# Fitting an antibody Fv to a heavy-metal-associated domain

An aspartate on a helix, within reach of both antibody chains, marked this site on a heavy-metal-associated domain-containing protein from Pseudomonadota. All structures and binding effects described here were computed, and none was measured.

Target: MRRRQMQLRLKIDGMHCGGCSRSVQNVLSKVANVDSANVDLATGQAIVTAADTVDAAALIAAVEDAGYDASVLPSQ

Starting Fv: VH: EVQLQQSGPELVKPGASVKVSCKASGYDFTSGGMYWVKQNHGESLEWIAYIVPRDDLSFYNQKFQGKATVTLDKSSSTAFMHLNSLTSEDSAVYYCARKEKHATFWGQGTLVTVSA VL: QAVVTQESALTTSPGETVTLTCRSSTGAVTTSDPANWVQEKPDHLFSGLIGVTSNRAPGVPARFSGSLTGDKAVLTITGAQTEDEAIYFCALWHRGLRVFGGGTKLTVL

The predicted pose of the binder on its target:
Amino acid sequence: MRRRQMQLRLKIDGMHCGGCSRSVQNVLSKVANVDSANVDLATGQAIVTAADTVDAAALIAAVEDAGYDASVLPSQ
Amino acid sequence: EVQLQQSGPELVKPGASVKVSCKASGYDFTSGGMYWVKQNHGESLEWIAYIVPRDDLSFYNQKFQGKATVTLDKSSSTAFMHLNSLTSEDSAVYYCARKEKHATFWGQGTLVTVSA
Amino acid sequence: QAVVTQESALTTSPGETVTLTCRSSTGAVTTSDPANWVQEKPDHLFSGLIGVTSNRAPGVPARFSGSLTGDKAVLTITGAQTEDEAIYFCALWHRGLRVFGGGTKLTVL
Repeated sequence: MRRRQMQLRLKIDGMHCGGCSRSVQNVLSKVANVDSANVDLATGQAIVTAADTVDAAALIAAVEDAGYDASVLPSQ
Repeated sequence: EVQLQQSGPELVKPGASVKVSCKASGYDFTSGGMYWVKQNHGESLEWIAYIVPRDDLSFYNQKFQGKATVTLDKSSSTAFMHLNSLTSEDSAVYYCARKEKHATFWGQGTLVTVSA
Repeated sequence: QAVVTQESALTTSPGETVTLTCRSSTGAVTTSDPANWVQEKPDHLFSGLIGVTSNRAPGVPARFSGSLTGDKAVLTITGAQTEDEAIYFCALWHRGLRVFGGGTKLTVL
């Protein structure tokens, strides 16, 4: 079966430096079914490319375990 | 002050279901996630599920997929965990715990005893 | 499957410095593997001590500190007190899973 991908956008509060955004990117990238995570410090957002089976709550939990708040943004 | 008040102990028969409640107070219920944790024999801890009230999302430890179902009621600031098809291996103390930034706040625990 | 390993028991005396360790079976614990430390006192009284490896929860005494040392997460109690007698659990986040260690029973004599 061909693996279907989707993108999720997260709002992330509390990032103030490049090191912060890298930490968030690292924990998001390690969540199951995630293909890539790109964190934009200036907007406080992450774009997560993942299998359509990815668990959005796991993404939130990962960001929270790194010390930041996260919520899911609406699809474009 | 943050408080998590759990429902009282349950004594149930194998095959039954139980619903554990966790009423939160002293903070904005939507301002962070909540965990459910199982403690076996007062020693080992296992994570069951994570619930995100803000987004109405939940994530389960695969071991508990199908065994546990977590829900919430925002109007009463209460989270619930249902355990189904109980066996003696489900006998444990169950906790809700809230993460707020770097702190975790724990409920007092709910003893569930499954006796033949 | 990750296994998180802690000392089963440690004994210390009031005023001494004691170090508790937390290891992962999957490799070194790094800043990408945030560690949490939780204290259990008698009758199932759980309190969060440390999050994000080194951040003390509000109200936690300064004698508690968390760090990474070598391949491990570490909880250090500098100047242990008799009320610190408890079981200490660490939890590591691994790829969407939270894994608890077996807990360290600290005795303060």

Numbering runs sequentially along each chain. Binder residues are labelled VH or VL, and all others belong to the target. That aspartate, Asp65, initially formed salt bridges with VH Lys99 and VL Arg98, while CDR-H2 covered an alanine-rich stretch nearby. Each design was built on the current lead, at first the starting Fv, and compared with it.

## VH Asp55 to Thr, VH Phe59 to Lys

These mutations produced much weaker predicted binding. VH Asp55 had rested against Ser71 and Val72, and VH Phe59 against the target's Asp55, Ala57 and Ala58. The variant could not be placed reliably. Alanines offer little to a charged lysine, but either mutation could have been responsible.

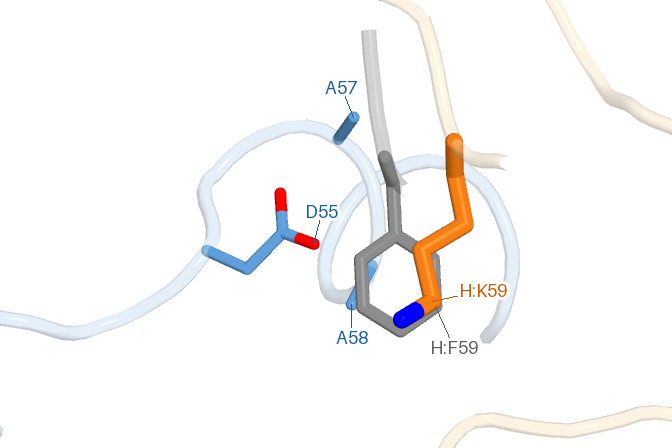
VH Phe59 to Lys near target Asp55, Ala57 and Ala58, with the old side chain gray, the new one orange and target residues blue. Here and below, any dashes link polar atoms that lie close in one sampled model; only those that persist from model to model count as bonds in the text.

## VH Asp55 to Glu, VH Phe59 to Val

Compared with the current lead, this pair gave tighter modelled binding. VH Glu55 still touched Ser71 and now hydrogen-bonded to the Val72 backbone, plausibly thanks to its extra methylene. VH Val59 kept the phenylalanine's partners with less bulk, and VH Lys99 gained contact with Glu64. This design became the current lead.

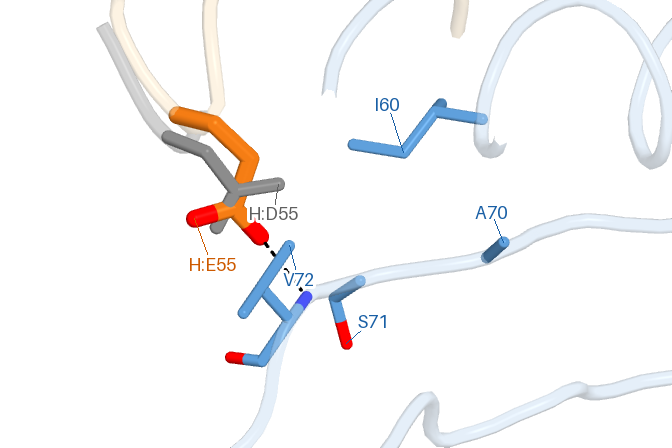
VH Asp55 to Glu near target Ile60, Ser71 and Val72.

## VH Leu57 to Arg, VL Arg95 to Gln

This variant was predicted to lose affinity. VH Arg57 lay against Ala56 as the leucine had, and VL Gln95, like the arginine, only grazed Lys30, Val31 and Ala32. The unchanged contacts did not explain the loss.

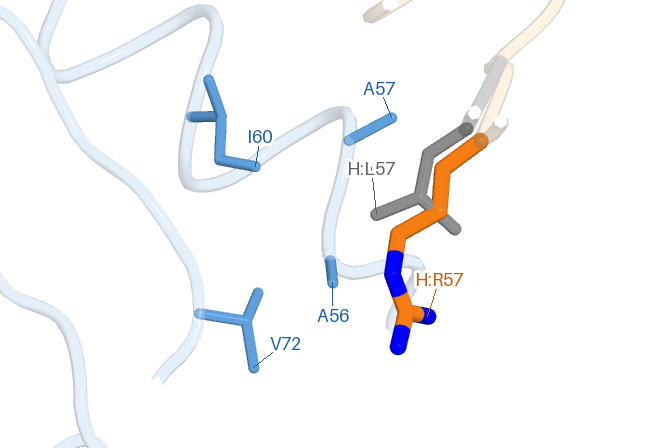
VH Leu57 to Arg near target Ala56, Ala57 and Ile60.

## VH Gly33 to Ala, VL Pro34 to Lys

Adding these mutations was expected to weaken binding greatly. VH Gly33 had only brushed Glu64, whereas VL Pro34 had nestled against Val27 and Asp65. No dependable pose emerged. A long, flexible lysine may have been a poor substitute for the compact ring, though its effect was not isolated.

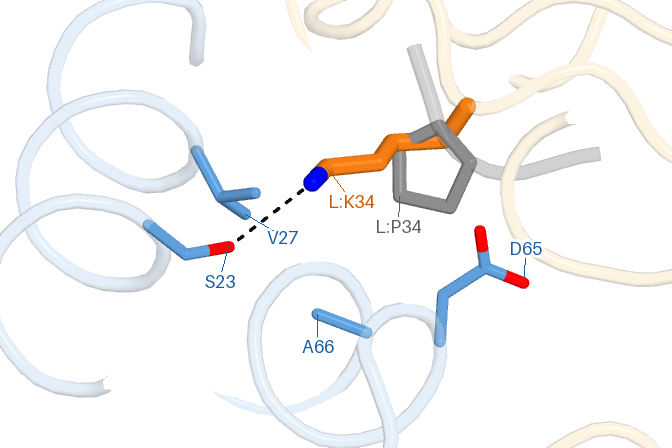
VL Pro34 to Lys near target Val27, Asp65 and Ala66.

## VH Lys99 to Arg, VL Thr53 to Gly

The computed effect here was a large impairment. VH Arg99 kept the Asp65 salt bridge, and neither residue at VL 53 held a lasting contact. VL Arg98 gained packing against Asp65, but VH Val52 lost Ala57, VH Glu55 lost Ser71 and VL Ser32 lost Lys30. The bulkier guanidinium or the more flexible glycine may have shifted the fit.

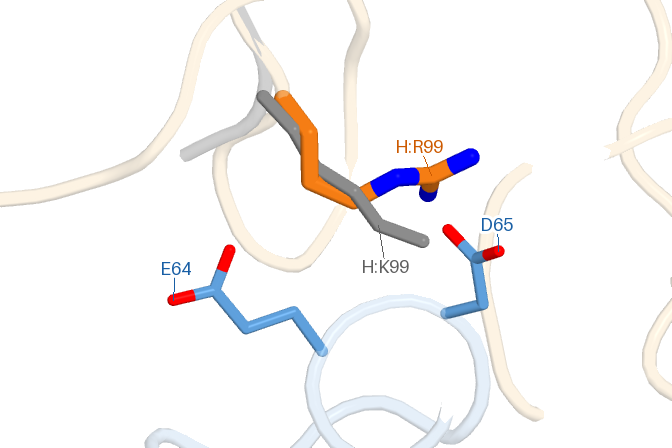
VH Lys99 to Arg near target Glu64 and Asp65.

## VH Lys101 to Asn, VL Asp33 to Thr

What this pair produced was far weaker predicted binding, with no trustworthy pose. VH Lys101 had made no stable contact, but VL Asp33 had formed a salt bridge with Lys30. A neutral threonine cannot replace that charge, making it the likelier cause.

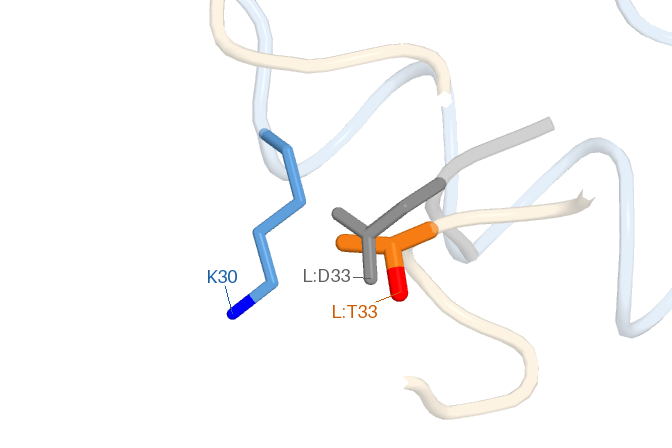
VL Asp33 to Thr near target Lys30.

## VL Ser32 to Asn, VL Arg95 to Leu

Against the current lead, these mutations gave roughly equivalent modelled binding. VL Asn32 preserved the serine's hydrogen bond to Asn26 and leaned on that residue instead of Lys30. VL Leu95 stayed as peripheral as the arginine. Both positions seemed tolerant, but neither mutation was kept.

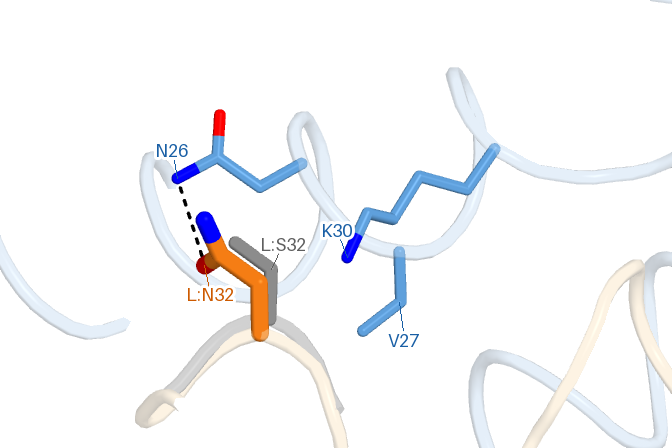
VL Ser32 to Asn near target Asn26, Val27 and Lys30.

## VH Glu55 to Ile, VL Pro34 to Lys

This variant was predicted to lose much of its affinity, and its placement was uncertain. Isoleucine's side chain could not supply the hydrogen bond from VH Glu55 to Val72, and the proline against Val27 and Asp65 was gone again. Either loss could have mattered.

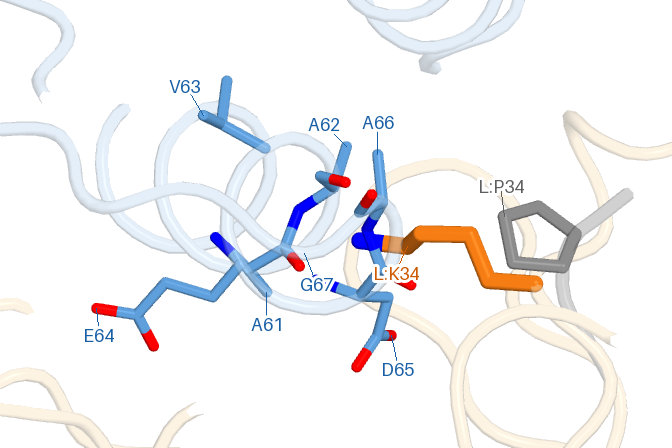
VL Pro34 to Lys, with the variant laid onto the earlier pose, near target Glu64, Asp65 and Ala66.

## VH Val59 to Phe, VL Pro34 to Phe

Introducing both phenylalanines was expected to weaken binding. VH Phe59 touched the same residues as the valine. VL Phe34 kept Val27 and Asp65 and reached Ala66, but neighboring VL Asp33 lost its salt bridge to Lys30. The larger ring may have displaced the loop, trading a charge pair for packing.

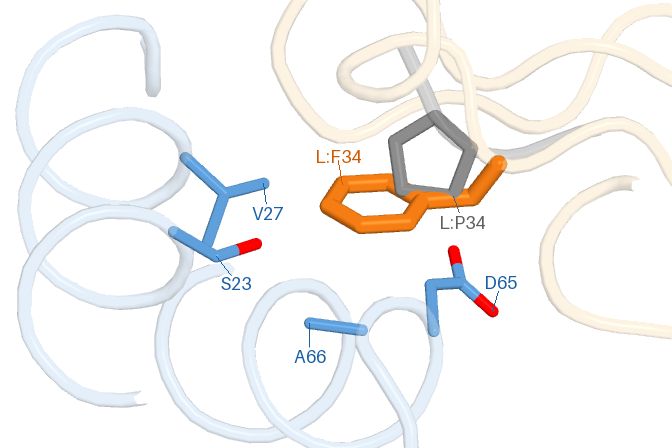
VL Pro34 to Phe near target Val27, Asp65 and Ala66.

## VH Gly32 to Asp, VL Arg98 to Gln

These mutations were a probable impairment in the model. VL Gln98 offered Asp65 only a neutral hydrogen bond in place of a salt bridge. VH Asp32 lost the glycine's faint contact with Glu64, perhaps through repulsion. Both changes made the binder more negative opposite an acidic patch.

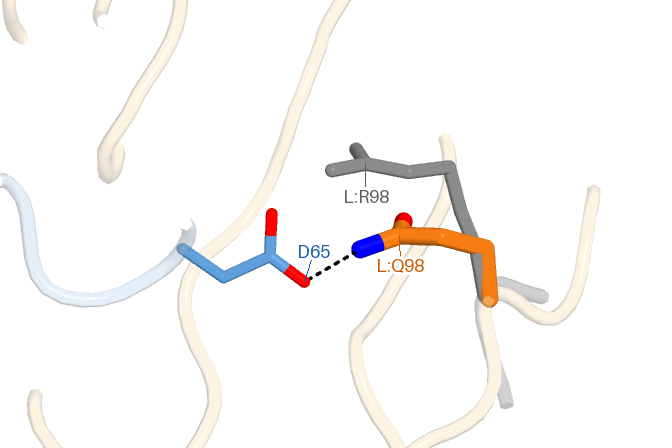
VL Arg98 to Gln near target Asp65.

## VH Leu57 to Ser, VL Val52 to Ala

This pair produced tighter predicted binding. Where the leucine had simply touched Ala56, VH Ser57 hydrogen-bonded to the backbone of Ala56 and Ala57 and sat against Ala57. VL Ala52 retained Ala66, and VH His102 reached Gly67, although VH Glu55 lost Ser71 and VH Val59 lost the target's Asp55. Smaller side chains may have allowed a closer approach, and this design became the current lead.

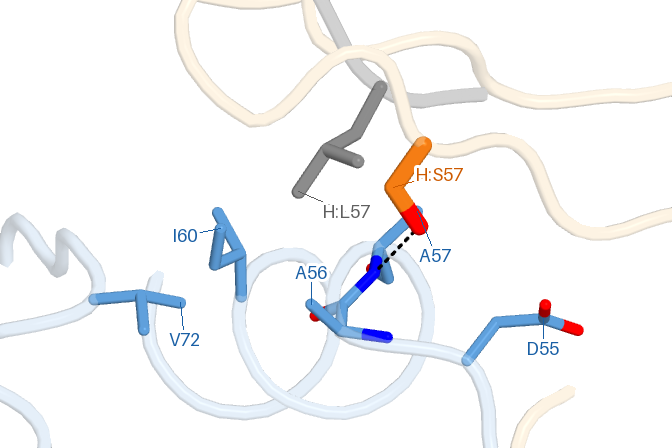
VH Leu57 to Ser near target Asp55, Ala56 and Ala57.

## VH Gly32 to Ala, VH Ala103 to Ser

Relative to the current lead, these mutations gave tighter computed binding. Neither position engaged the target consistently before or after, so contacts offered no explanation, though an effect on loop shape was possible. Both were carried forward in the new lead.

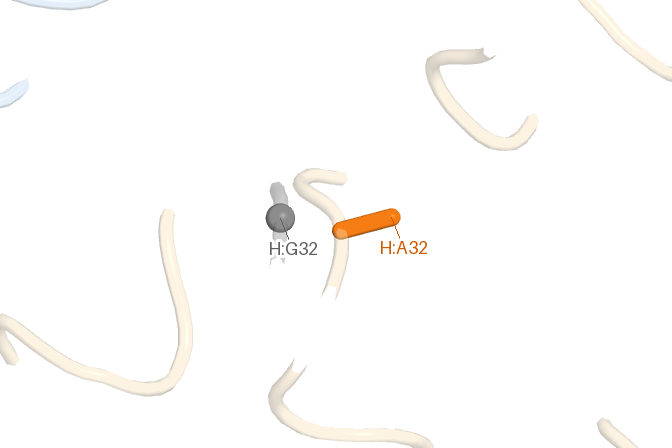
VH Gly32 to Ala, with no target residue close enough to draw.

## VH Tyr50 to Asn, VL Trp93 to Leu

This variant was predicted to lose affinity sharply. VH Tyr50 had covered Ala61 and hydrogen-bonded to Glu64, while VL Trp93 had spanned Val27, Lys30, Val31, Ala62 and Asp65. The Fv adopted a different pose, with VH Asn50 hydrogen-bonding to Asp69 and VL Leu93 lying against it. The aromatic pair had probably anchored the original orientation.

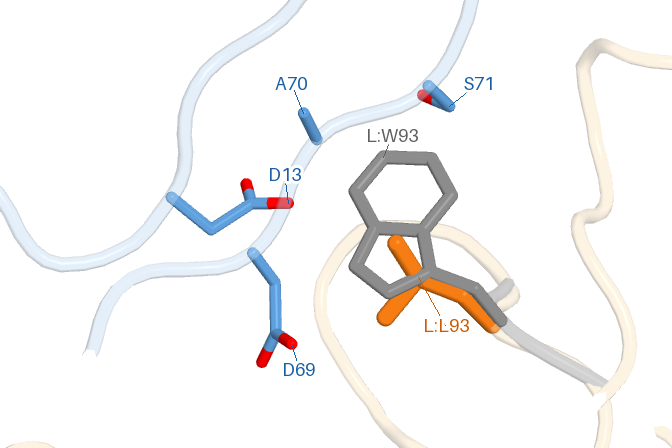
VL Trp93 to Leu, with the old binder laid onto the new pose, near target Asp13, Asp69 and Ser71.

## VL Pro34 to Asp, VL Arg98 to Val

Adding this pair was expected to make binding far weaker, and no reliable pose was found. VL Pro34 had fitted against Val27, Asp65 and Ala66, and VL Arg98 had paired with Asp65. Introducing a negative charge while removing a positive one probably made that aspartate hard to accommodate.

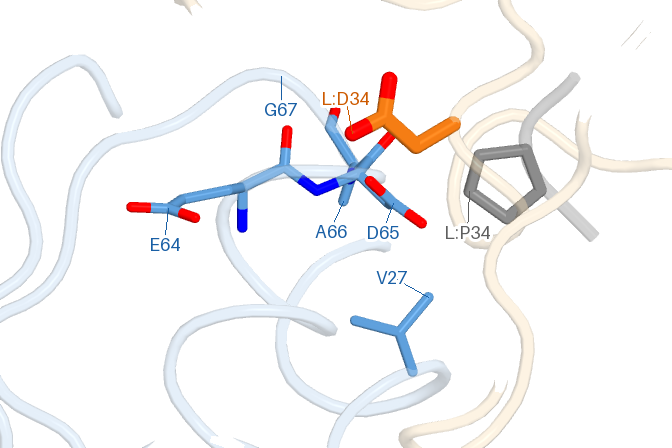
VL Pro34 to Asp, with the variant laid onto the earlier pose, near target Val27, Asp65 and Ala66.

## VH Ser57 to Ala, VL Ala52 to Ile

The modelled result was a large impairment. Lacking the hydroxyl, VH Ala57 lost the backbone hydrogen bonds and scarcely reached the target's Ala57. VL Ile52 touched Gly67 as well as Ala66, but its bulk may have held the surfaces apart.

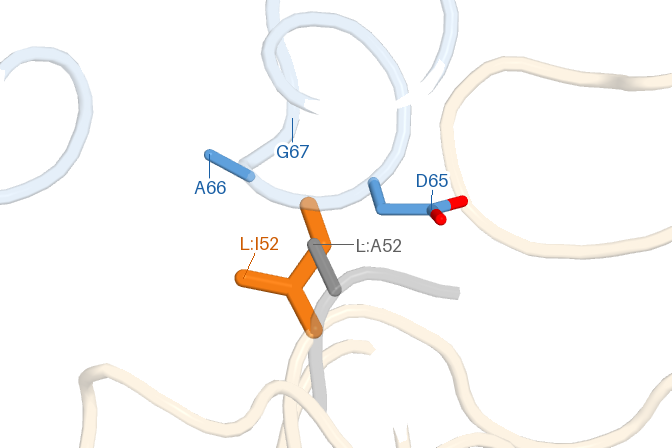
VL Ala52 to Ile near target Asp65, Ala66 and Gly67.

## What this target wants from a binder

The best design carried VH Ala32, VH Glu55, VH Ser57, VH Val59, VH Ser103 and VL Ala52. It was predicted to bind far better than the starting Fv, with a confidently modelled interface.

Final Fv: VH: EVQLQQSGPELVKPGASVKVSCKASGYDFTSAGMYWVKQNHGESLEWIAYIVPREDSSVYNQKFQGKATVTLDKSSSTAFMHLNSLTSEDSAVYYCARKEKHSTFWGQGTLVTVSA VL: QAVVTQESALTTSPGETVTLTCRSSTGAVTTSDPANWVQEKPDHLFSGLIGATSNRAPGVPARFSGSLTGDKAVLTITGAQTEDEAIYFCALWHRGLRVFGGGTKLTVL

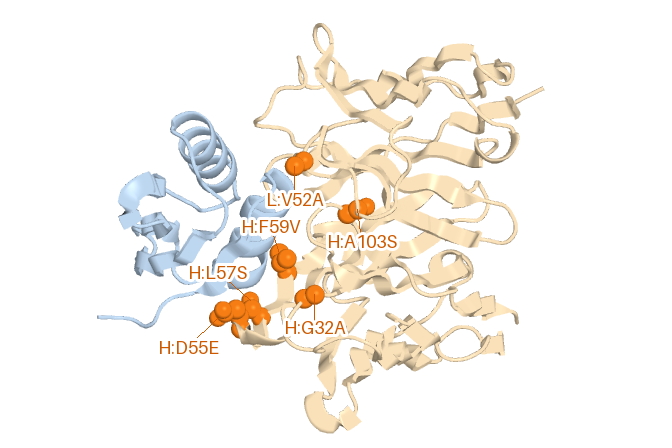
The final complex, with the target pale blue, the binder pale orange and side chains that differ from the start as orange spheres.

Because mutations came in pairs, individual preferences remain inferences. The predictions favor an aromatic core, with VH Tyr50 at Ala61 and Glu64 and VL Trp93 across the helical surface, beside compact VL Pro34. They favor complementary charges, VL Arg98 for Asp65 and VL Asp33 for Lys30, along with VH Lys99 beside Glu64.

Exposed target backbone appears to suit hydrogen bonds from VH Glu55 at Val72 and VH Ser57 at Ala56 and Ala57. The alanine-rich surfaces appear to suit modest hydrophobic side chains such as VH Val52, VH Val59 and VL Ala52. The predictions argue against adding bulk at those close contacts, shrinking the aromatic core, replacing the proline, removing the salt bridges or placing acidic residues opposite Glu64 and Asp65.